User: The target is thioredoxin from Halyomorpha halys, and the binder is a minibinder.

Target sequence: MVMHDIAYGEQLVELVYSSWNKLICFYFCAIWAVPCELIDPYVDVFITLFPDVLFVRIYTHYTPHLVPQEVRRVPTFQFTYNLIRVGGFEGNSPRKLVDHLYQLSRDPFTPVVTTEY

Starting binder: MKSYEEISEELKEIKEKIKELMKNGKFDEAIELAKKTAADLDKQNNPGFVSVKADKVAKRRAKSGGFSLRSR

In silico complex, binder last:
């Protein structure tokens, strides 16, 4: 599975309908933001590790109308399952990202437990 | 702190290891490698965000909005 870059809302709707019963990971980012640049290689690895997850990238500058009001910082990750918001976090933390991906892939309706090391 | 180039190069090797583990059915090992790798960046205490700042001038201008131009 690869990252899906969204340019407009109908594209997103079509993608979601084609991917029913899949965890969706929304990645809100900006190309000039250093924290996004630093987590991008980790996102690429996790796409490989979780081929059943739909990864959707939304650039906050190019498509601001697709960015929820509560997204105030990049990178932000939000997770949905069948249109239900099931998790999310903000910030450049690959650990939070892999914990969300792993736990929500196993059970999307149980809140993610973040491990503090 | 590691640069993008350093992170990207290190993760190329990790990605190939993860692919091989998954190919051999060793998914728990792939997950553990991914978690260990991710924890290394988090240990650097990289705060990791910037504001999504479009030109979001506070719209206190409702009281001033109509005139300037006006003119008529």
């Amino acid at each position: 599975m690869v990252m899906h870059d969204i340019a407009y809302g109908e594209q997103l709707v079509e993608l979601v309908y084609s991917s029913w019963n899949k965890l969706i990971c929304f990645y809100f980012c900006a190309i000039w933001a250093v924290p996004c640049e630093l987590i991008d290689p980790y996102v690429d690895v996790f796409i490989t590790l979780f081929p059943d997850v739909l990864f959707v990238r939304i650039y906050t500058h190019y498509t601001p109308h697709l960015v929820p009001q509560e997204v105030r910082r990049v990178p932000t990750f939000q997770f949905t399952y069948n249109l239900i918001r099931v998790g999310g976090f903000e910030g450049n933390s690959p650990r939070k990202l892999v914990d969300h991906l792993y736990q929500l892939s196993r059970d999307p309706f149980t809140p993610v437990v973040t491990t503090e090391y | 702190m590691k640069s993008y180039e350093e992170i990207s190069e290190e993760l190329k090797e990790i990605k190939e290891k993860i692919k091989e583990l998954m190919k051999n059915g060793k998914f728990d090992e792939a997950i553990e490698l991914a978690k260990k790798t991710a924890a290394d960046l988090d240990k650097q205490n990289n705060p990791g965000f910037v504001s999504v700042k479009a030109d979001k001038v506070a719209k206190r201008r409702a009281k001033s909005g109509g005139f300037s131009l006006r003119s008529r």

Nothing here is measured: all structures and effects on binding are computed predictions.

What happens with tryptophan in place of the binder's Ala38, which sits in helix 2 against target Pro94 and Arg95?

Advisor: The mutant ranks far lower, and the model cannot place it reliably on the target. The bulky indole probably has no room where a methyl group fits. The starting design remains the parent.

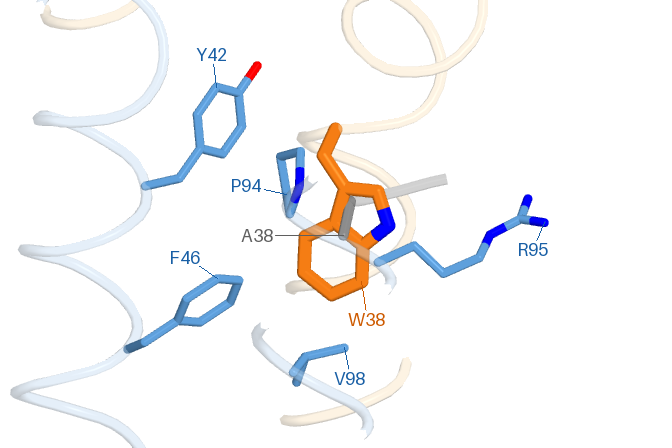
Tryptophan in place of Ala38 near target Pro94 and Arg95, with the old side chain gray, the new one orange and target residues blue. In every panel, a dashed line is a polar contact in that particular model; the text follows the consensus of the predictions, so the two can differ.

User: And phenylalanine in place of Leu41, a helix 2 residue touching target Tyr42 and Pro94?

Advisor: This is predicted to strengthen binding, and the mutant becomes the parent. The ring keeps those contacts and reaches target Leu38 and Asn92, likely filling a largely nonpolar hollow more completely. Binder Gly48 also gains a hydrogen bond to Asn92.

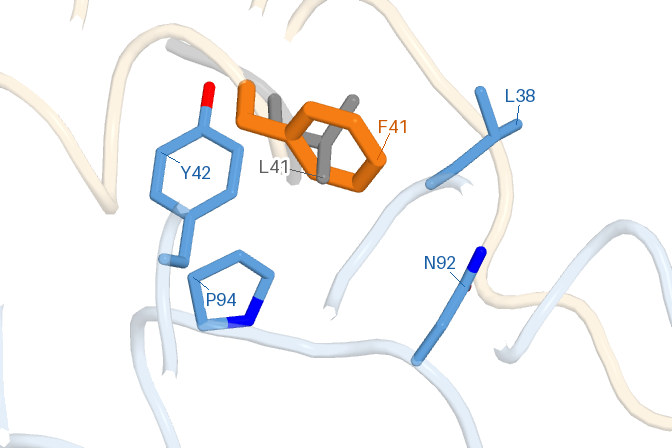
Phenylalanine in place of Leu41, among target Leu38, Tyr42, Asn92 and Pro94.

User: What about isoleucine in place of Pro47, which grazes target Asn92 from the binder's loop?

Advisor: The rank hardly moves, so the parent stays. Isoleucine meets target Gly91 and Ser93, but binder Asp42 loses its hydrogen bond to the target's Arg95 backbone, perhaps offsetting the gain.

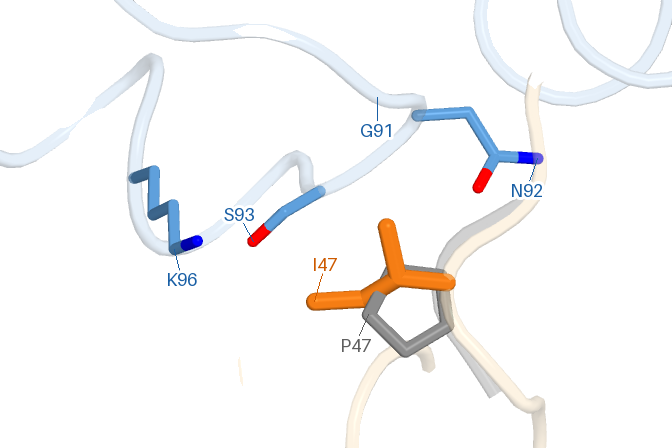
Isoleucine in place of Pro47, beside target Gly91, Asn92 and Ser93.

User: Phe49, in the same loop, rests on target Arg73 and Gly91. What does serine in place of it do?

Advisor: It is computed to be neutral and is not kept. Serine hydrogen-bonds to Arg73, and these polar contacts may make up for the missing ring.

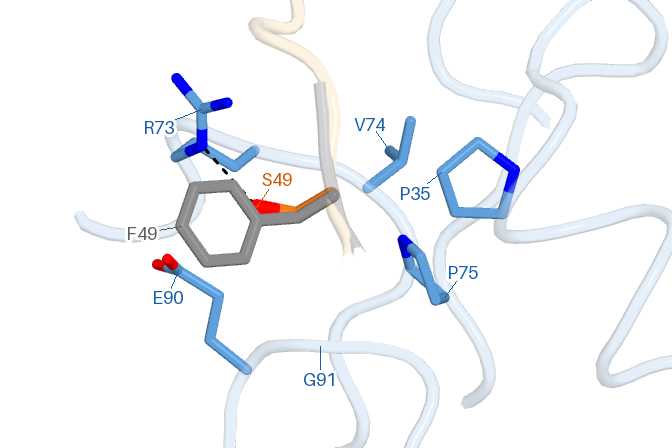
Serine in place of Phe49, near target Arg73 and Gly91.

User: Consider proline in place of Leu11, valine in place of Ile31, asparagine in place of Phe41 and arginine in place of Ala62. Leu11 touches target Pro41, Tyr42 and Val45; Ile31 touches target Leu49, Phe50 and Tyr102; Phe41 occupies its hollow; Ala62 has no stable contact.

Advisor: The combination is predicted to weaken binding greatly and is dropped. Pro11 retains only target Pro41, Val31 loses target Phe50, and Asn41 holds only target Tyr42, with a hydrogen bond. Proline may distort helix 1 while the smaller side chains shed nonpolar surface, but their effects cannot be separated.

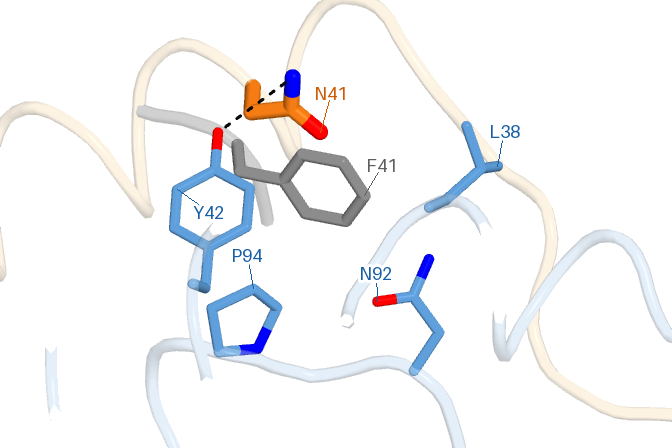
Asparagine in place of Phe41, with target Leu38, Tyr42, Asn92 and Pro94.

User: How about tyrosine in place of Phe67, a loop residue brushing target Ile31 and Trp32?

Advisor: It ranks level with the parent, which stays. Tyrosine forms no lasting contact, suggesting this position contributes little.

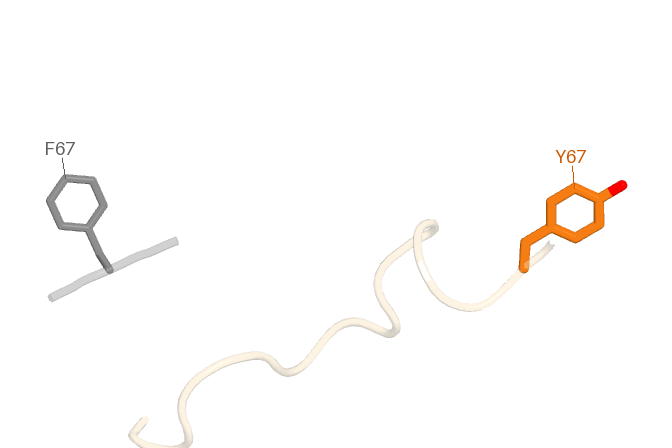
Tyrosine in place of Phe67, with the old binder overlaid on the new pose.

User: And alanine in place of Lys35, which leans on target Val98 from helix 2?

Advisor: Predicted binding is essentially unchanged, and the mutation is left out. The Val98 contact goes, while the backbone hydrogen-bonds to target Arg95. The long side chain seems dispensable.

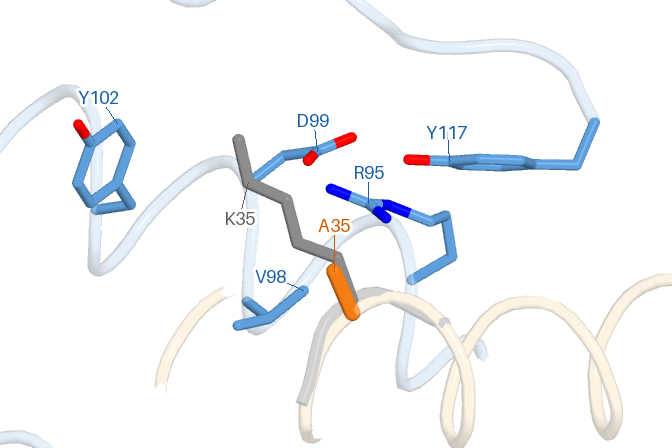
Alanine in place of Lys35, near target Arg95 and Val98.

User: Take aspartate in place of Ser8, threonine in place of Ile18, serine in place of Ala34 and arginine in place of Lys35. Ser8 skims target Pro41, Ile18 touches target Leu49, Ala34 skims target Phe46, Leu49 and Val98, and Lys35 touches Val98.

Advisor: This mutant ranks lower and is discarded. Arg35 forms a salt bridge with target Asp99 but approaches the like-charged target Arg95. Thr18 and Ser34 bring hydroxyls against target Leu49 and Phe46, respectively. Repulsion or buried polarity could be responsible, though no mutation is isolated.

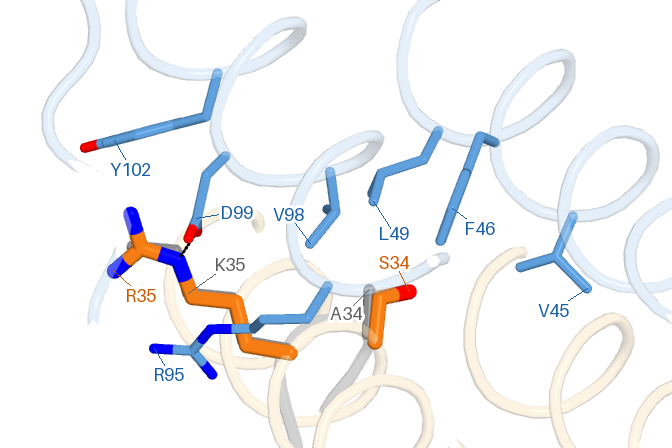
Arginine in place of Lys35 and serine in place of Ala34, near target Phe46, Arg95 and Asp99.

User: What about just glycine in place of Ser8, at that light helix 1 contact with target Pro41?

Advisor: It is computed to be unfavorable, so serine stays. Glycine makes no contact, and binder Tyr4 and Ile7 both lose Pro41. Its flexibility may loosen the helix.

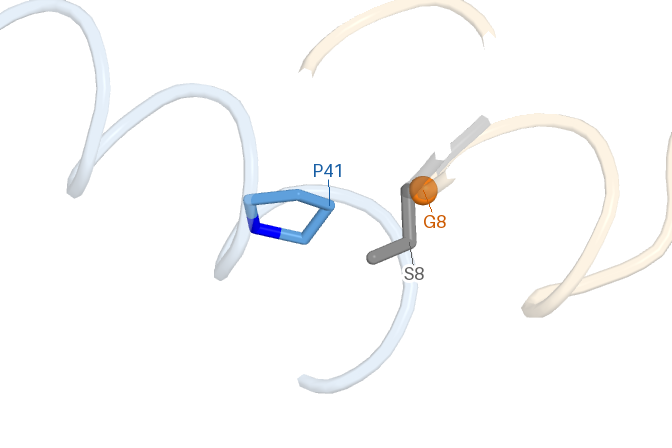
Glycine in place of Ser8, near target Pro41.

User: Suppose we have methionine in place of Leu11, isoleucine in place of both Lys19 and Pro47, and asparagine in place of Asp55. Leu11 touches target Pro41, Tyr42 and Val45, Lys19 touches target Thr48, Pro47 grazes target Asn92, and Asp55 has no steady partner.

Advisor: Together they are predicted to strengthen binding, giving a new parent. Met11 and Ile19 keep their predecessors' contacts, Ile47 meets target Gly91 and Ser93, and Asn55 brushes target Trp32. A better nonpolar fit along helix 1 is plausible, but no single mutation can be credited, and Ile47 alone was neutral earlier.

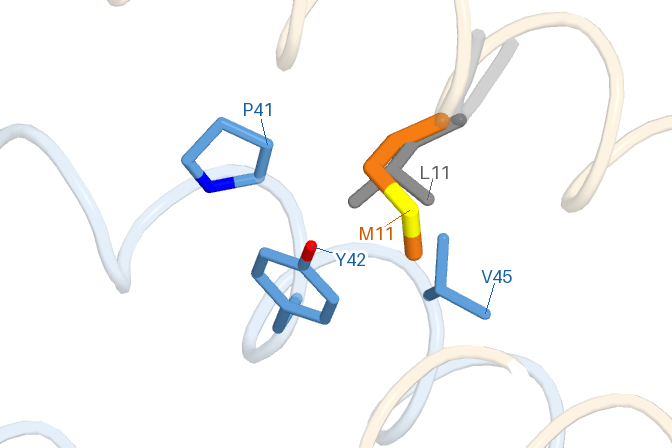
Methionine in place of Leu11, against target Pro41, Tyr42 and Val45.

User: And glutamine in place of Met1, which has no stable contact with the target?

Advisor: The mutant ranks higher and becomes the parent. Glutamine has no stable contact either, so the interface does not explain the gain.

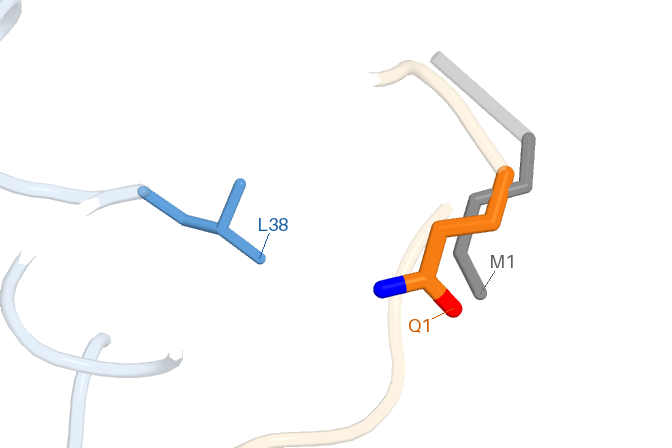
Glutamine in place of Met1, with target Leu38.

User: Asp42 in helix 2 hydrogen-bonds to target Ser93 and touches target Arg95. What does glutamate in place of it do?

Advisor: It ranks about the same and is not adopted. Glutamate keeps the Ser93 bond, touches target Pro94 and bonds to the Arg95 backbone, while binder Lys43 loses target Tyr117. Either acid appears to serve.

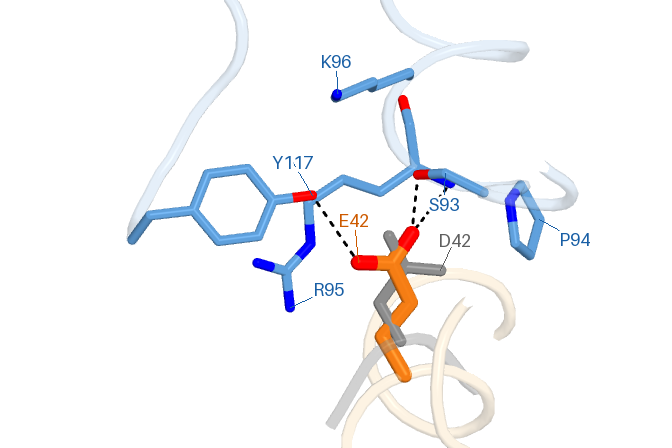
Glutamate in place of Asp42, near target Ser93, Pro94 and Arg95.

User: What if glutamate in place of Asp42 comes with threonine in place of Ser3, arginine in place of Lys43 and serine in place of Phe49? Ser3 grazes target Leu38, Lys43 touches target Tyr117, and the others sit as before.

Advisor: The set is computed to be neutral, leaving the parent unchanged. Glu42 and Ser49 repeat their hydrogen bonds, Thr3 still grazes Leu38, and Arg43 leaves Tyr117. The extra polar contacts seem to bring no net benefit.

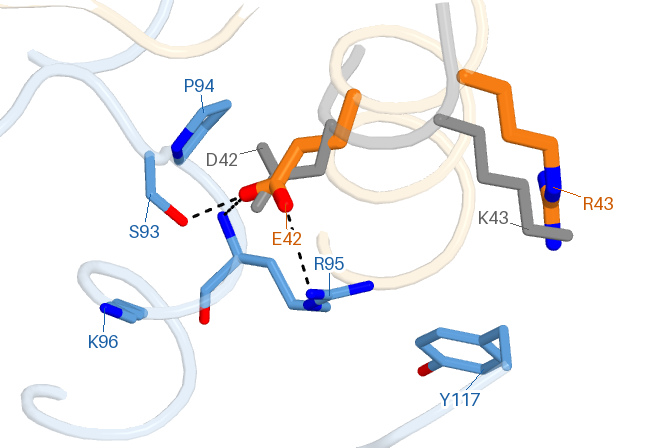
Glutamate in place of Asp42 and arginine in place of Lys43, near target Ser93, Arg95 and Tyr117.

User: Consider phenylalanine in place of Ser3, tyrosine in place of Lys35, isoleucine in place of Asp42 and threonine in place of Ala54. Ser3 grazes target Leu38, Lys35 now touches target Val98 and Tyr102, Asp42 bonds to target Ser93, and Ala54 has no steady partner.

Advisor: This ranks far lower, without a dependable binding arrangement, and is dropped. Isoleucine cannot make the acid's hydrogen bond, and the rings may crowd the interface, but the cause is unresolved.

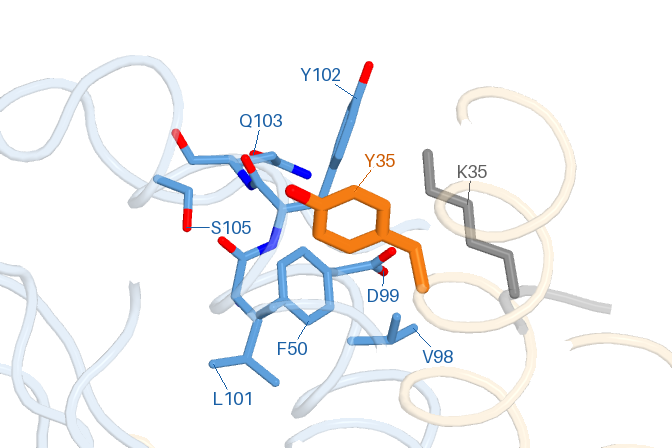
Tyrosine in place of Lys35, overlaid on the parent's pose near target Val98 and Tyr102.

User: How about leucine in place of Lys59, a loop residue without a lasting contact?

Advisor: Predicted binding stays level, and lysine is retained. Leucine reaches target His61, a contact that apparently adds little.

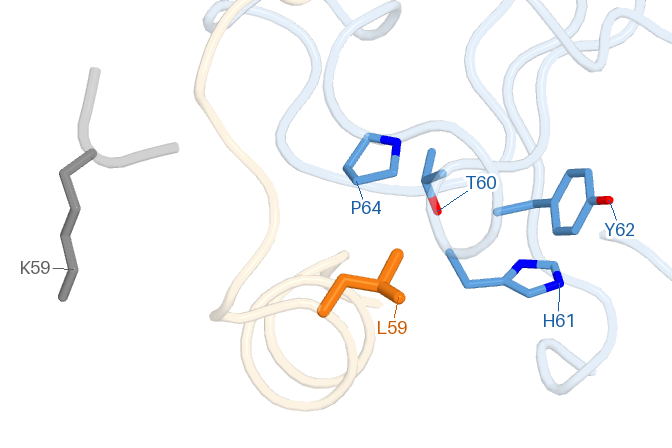
Leucine in place of Lys59 near target His61, with the old binder overlaid on the new pose.

User: Take leucine in place of Ile7, tyrosine in place of Met11, lysine in place of Ala38 and aspartate in place of Val50. Ile7 and Met11 cover target Pro41 and Tyr42, Ala38 faces target Pro94 and Arg95, and Val50 touches target Trp32, Ala33 and Pro35 while pairing backbones with target Val74.

Advisor: The set is computed to be highly unfavorable and is discarded. No trustworthy pose emerges. Lysine might be too large and positive beside Arg95, and aspartate would charge a nonpolar contact, but neither is tested alone.

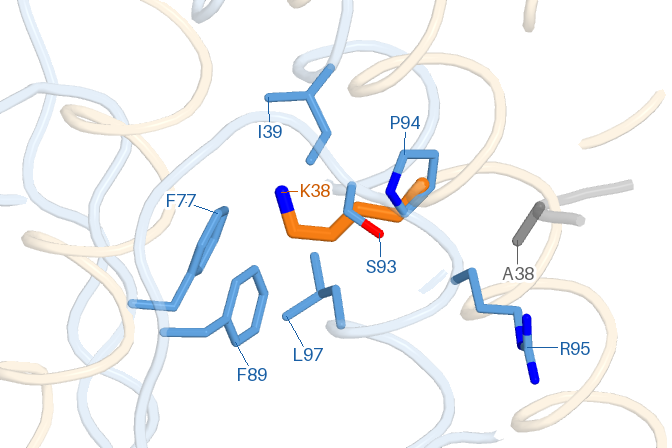
Lysine in place of Ala38, overlaid on the parent's pose near target Pro94 and Arg95.

User: On this parent, what does serine in place of Phe49 do, where the ring touches target Arg73 and Gly91?

Advisor: The rank again holds steady, and phenylalanine stays. Serine hydrogen-bonds to Arg73 as before, suggesting the site accepts either chemistry.

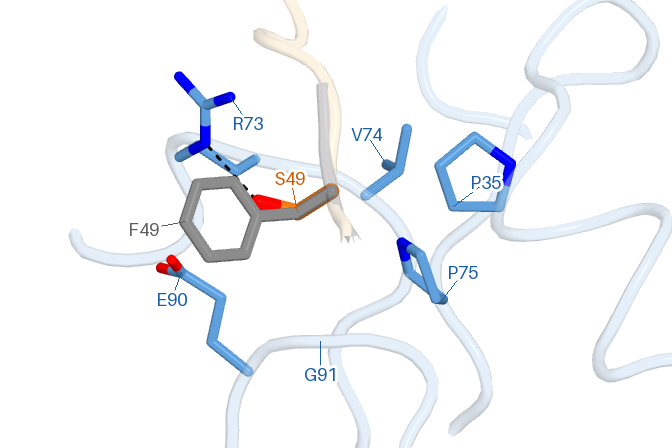
Serine in place of Phe49, beside target Arg73 and Gly91.

User: And alanine in place of Thr37, which skims target Tyr42 from helix 2?

Advisor: It is computed to be neutral and is not kept. Alanine skims Tyr42 too, so the hydroxyl seems unnecessary.

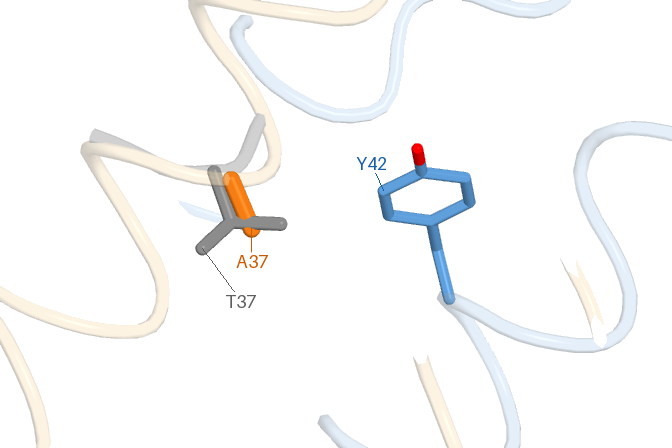
Alanine in place of Thr37, near target Tyr42.

User: What about glycine in place of Ala38, valine in place of Phe41, glutamine in place of Ala54 and histidine in place of Lys59? Ala38 and Phe41 flank target Pro94, Phe41 also touches target Leu38, Tyr42 and Asn92, and the other two lack stable contacts.

Advisor: The mutant is predicted to weaken binding greatly, cannot be positioned with confidence, and is dropped. Shrinking binder residues 38 and 41 probably empties the interface around Pro94, although the mutations are not separated.

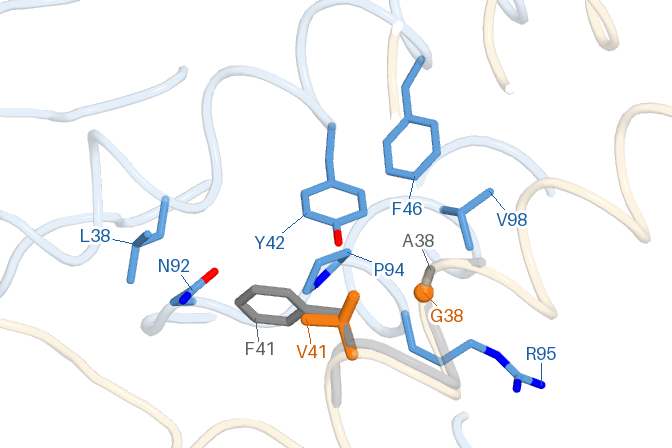
Valine in place of Phe41 and glycine in place of Ala38, near target Tyr42, Pro94 and Arg95.

User: Which design ranks highest overall?

Advisor: The current parent, carrying Gln1, Met11, Ile19, Phe41, Ile47 and Asn55. It ranks far above the start, with a confidently predicted interface.

Final binder: QKSYEEISEEMKEIKEKIIELMKNGKFDEAIELAKKTAADFDKQNNIGFVSVKANKVAKRRAKSGGFSLRSR

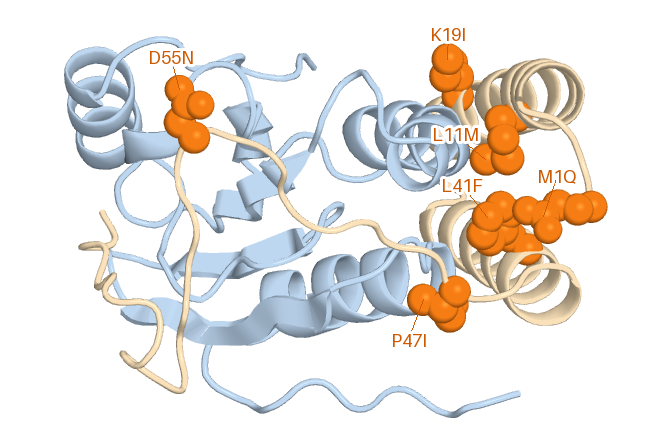
The final complex, with the target pale blue, the binder pale orange and changed side chains as orange spheres.

User: What does this target want from a binder?

Advisor: The predictions favor a close nonpolar fit. Binder position 41 suits an aromatic ring between target Leu38, Tyr42 and Pro94, and position 38 suits alanine. Hydrophobic binder residues 7, 11, 18, 19, 22 and 31 cover the target from Pro41 to Phe50. Either acid at binder position 42 can bond to target Ser93. In the loop, binder Gly48, Val50 and Val52 pair backbones with target Asn92, Val74 and Arg72, respectively, while positions 47 and 49 tolerate change.

The predictions disfavor bulk at binder position 38 and glycine at position 8. Less certainly, since these mutations come in groups, they argue against proline in helix 1, small side chains at position 41, and polar or charged groups at the nonpolar contacts.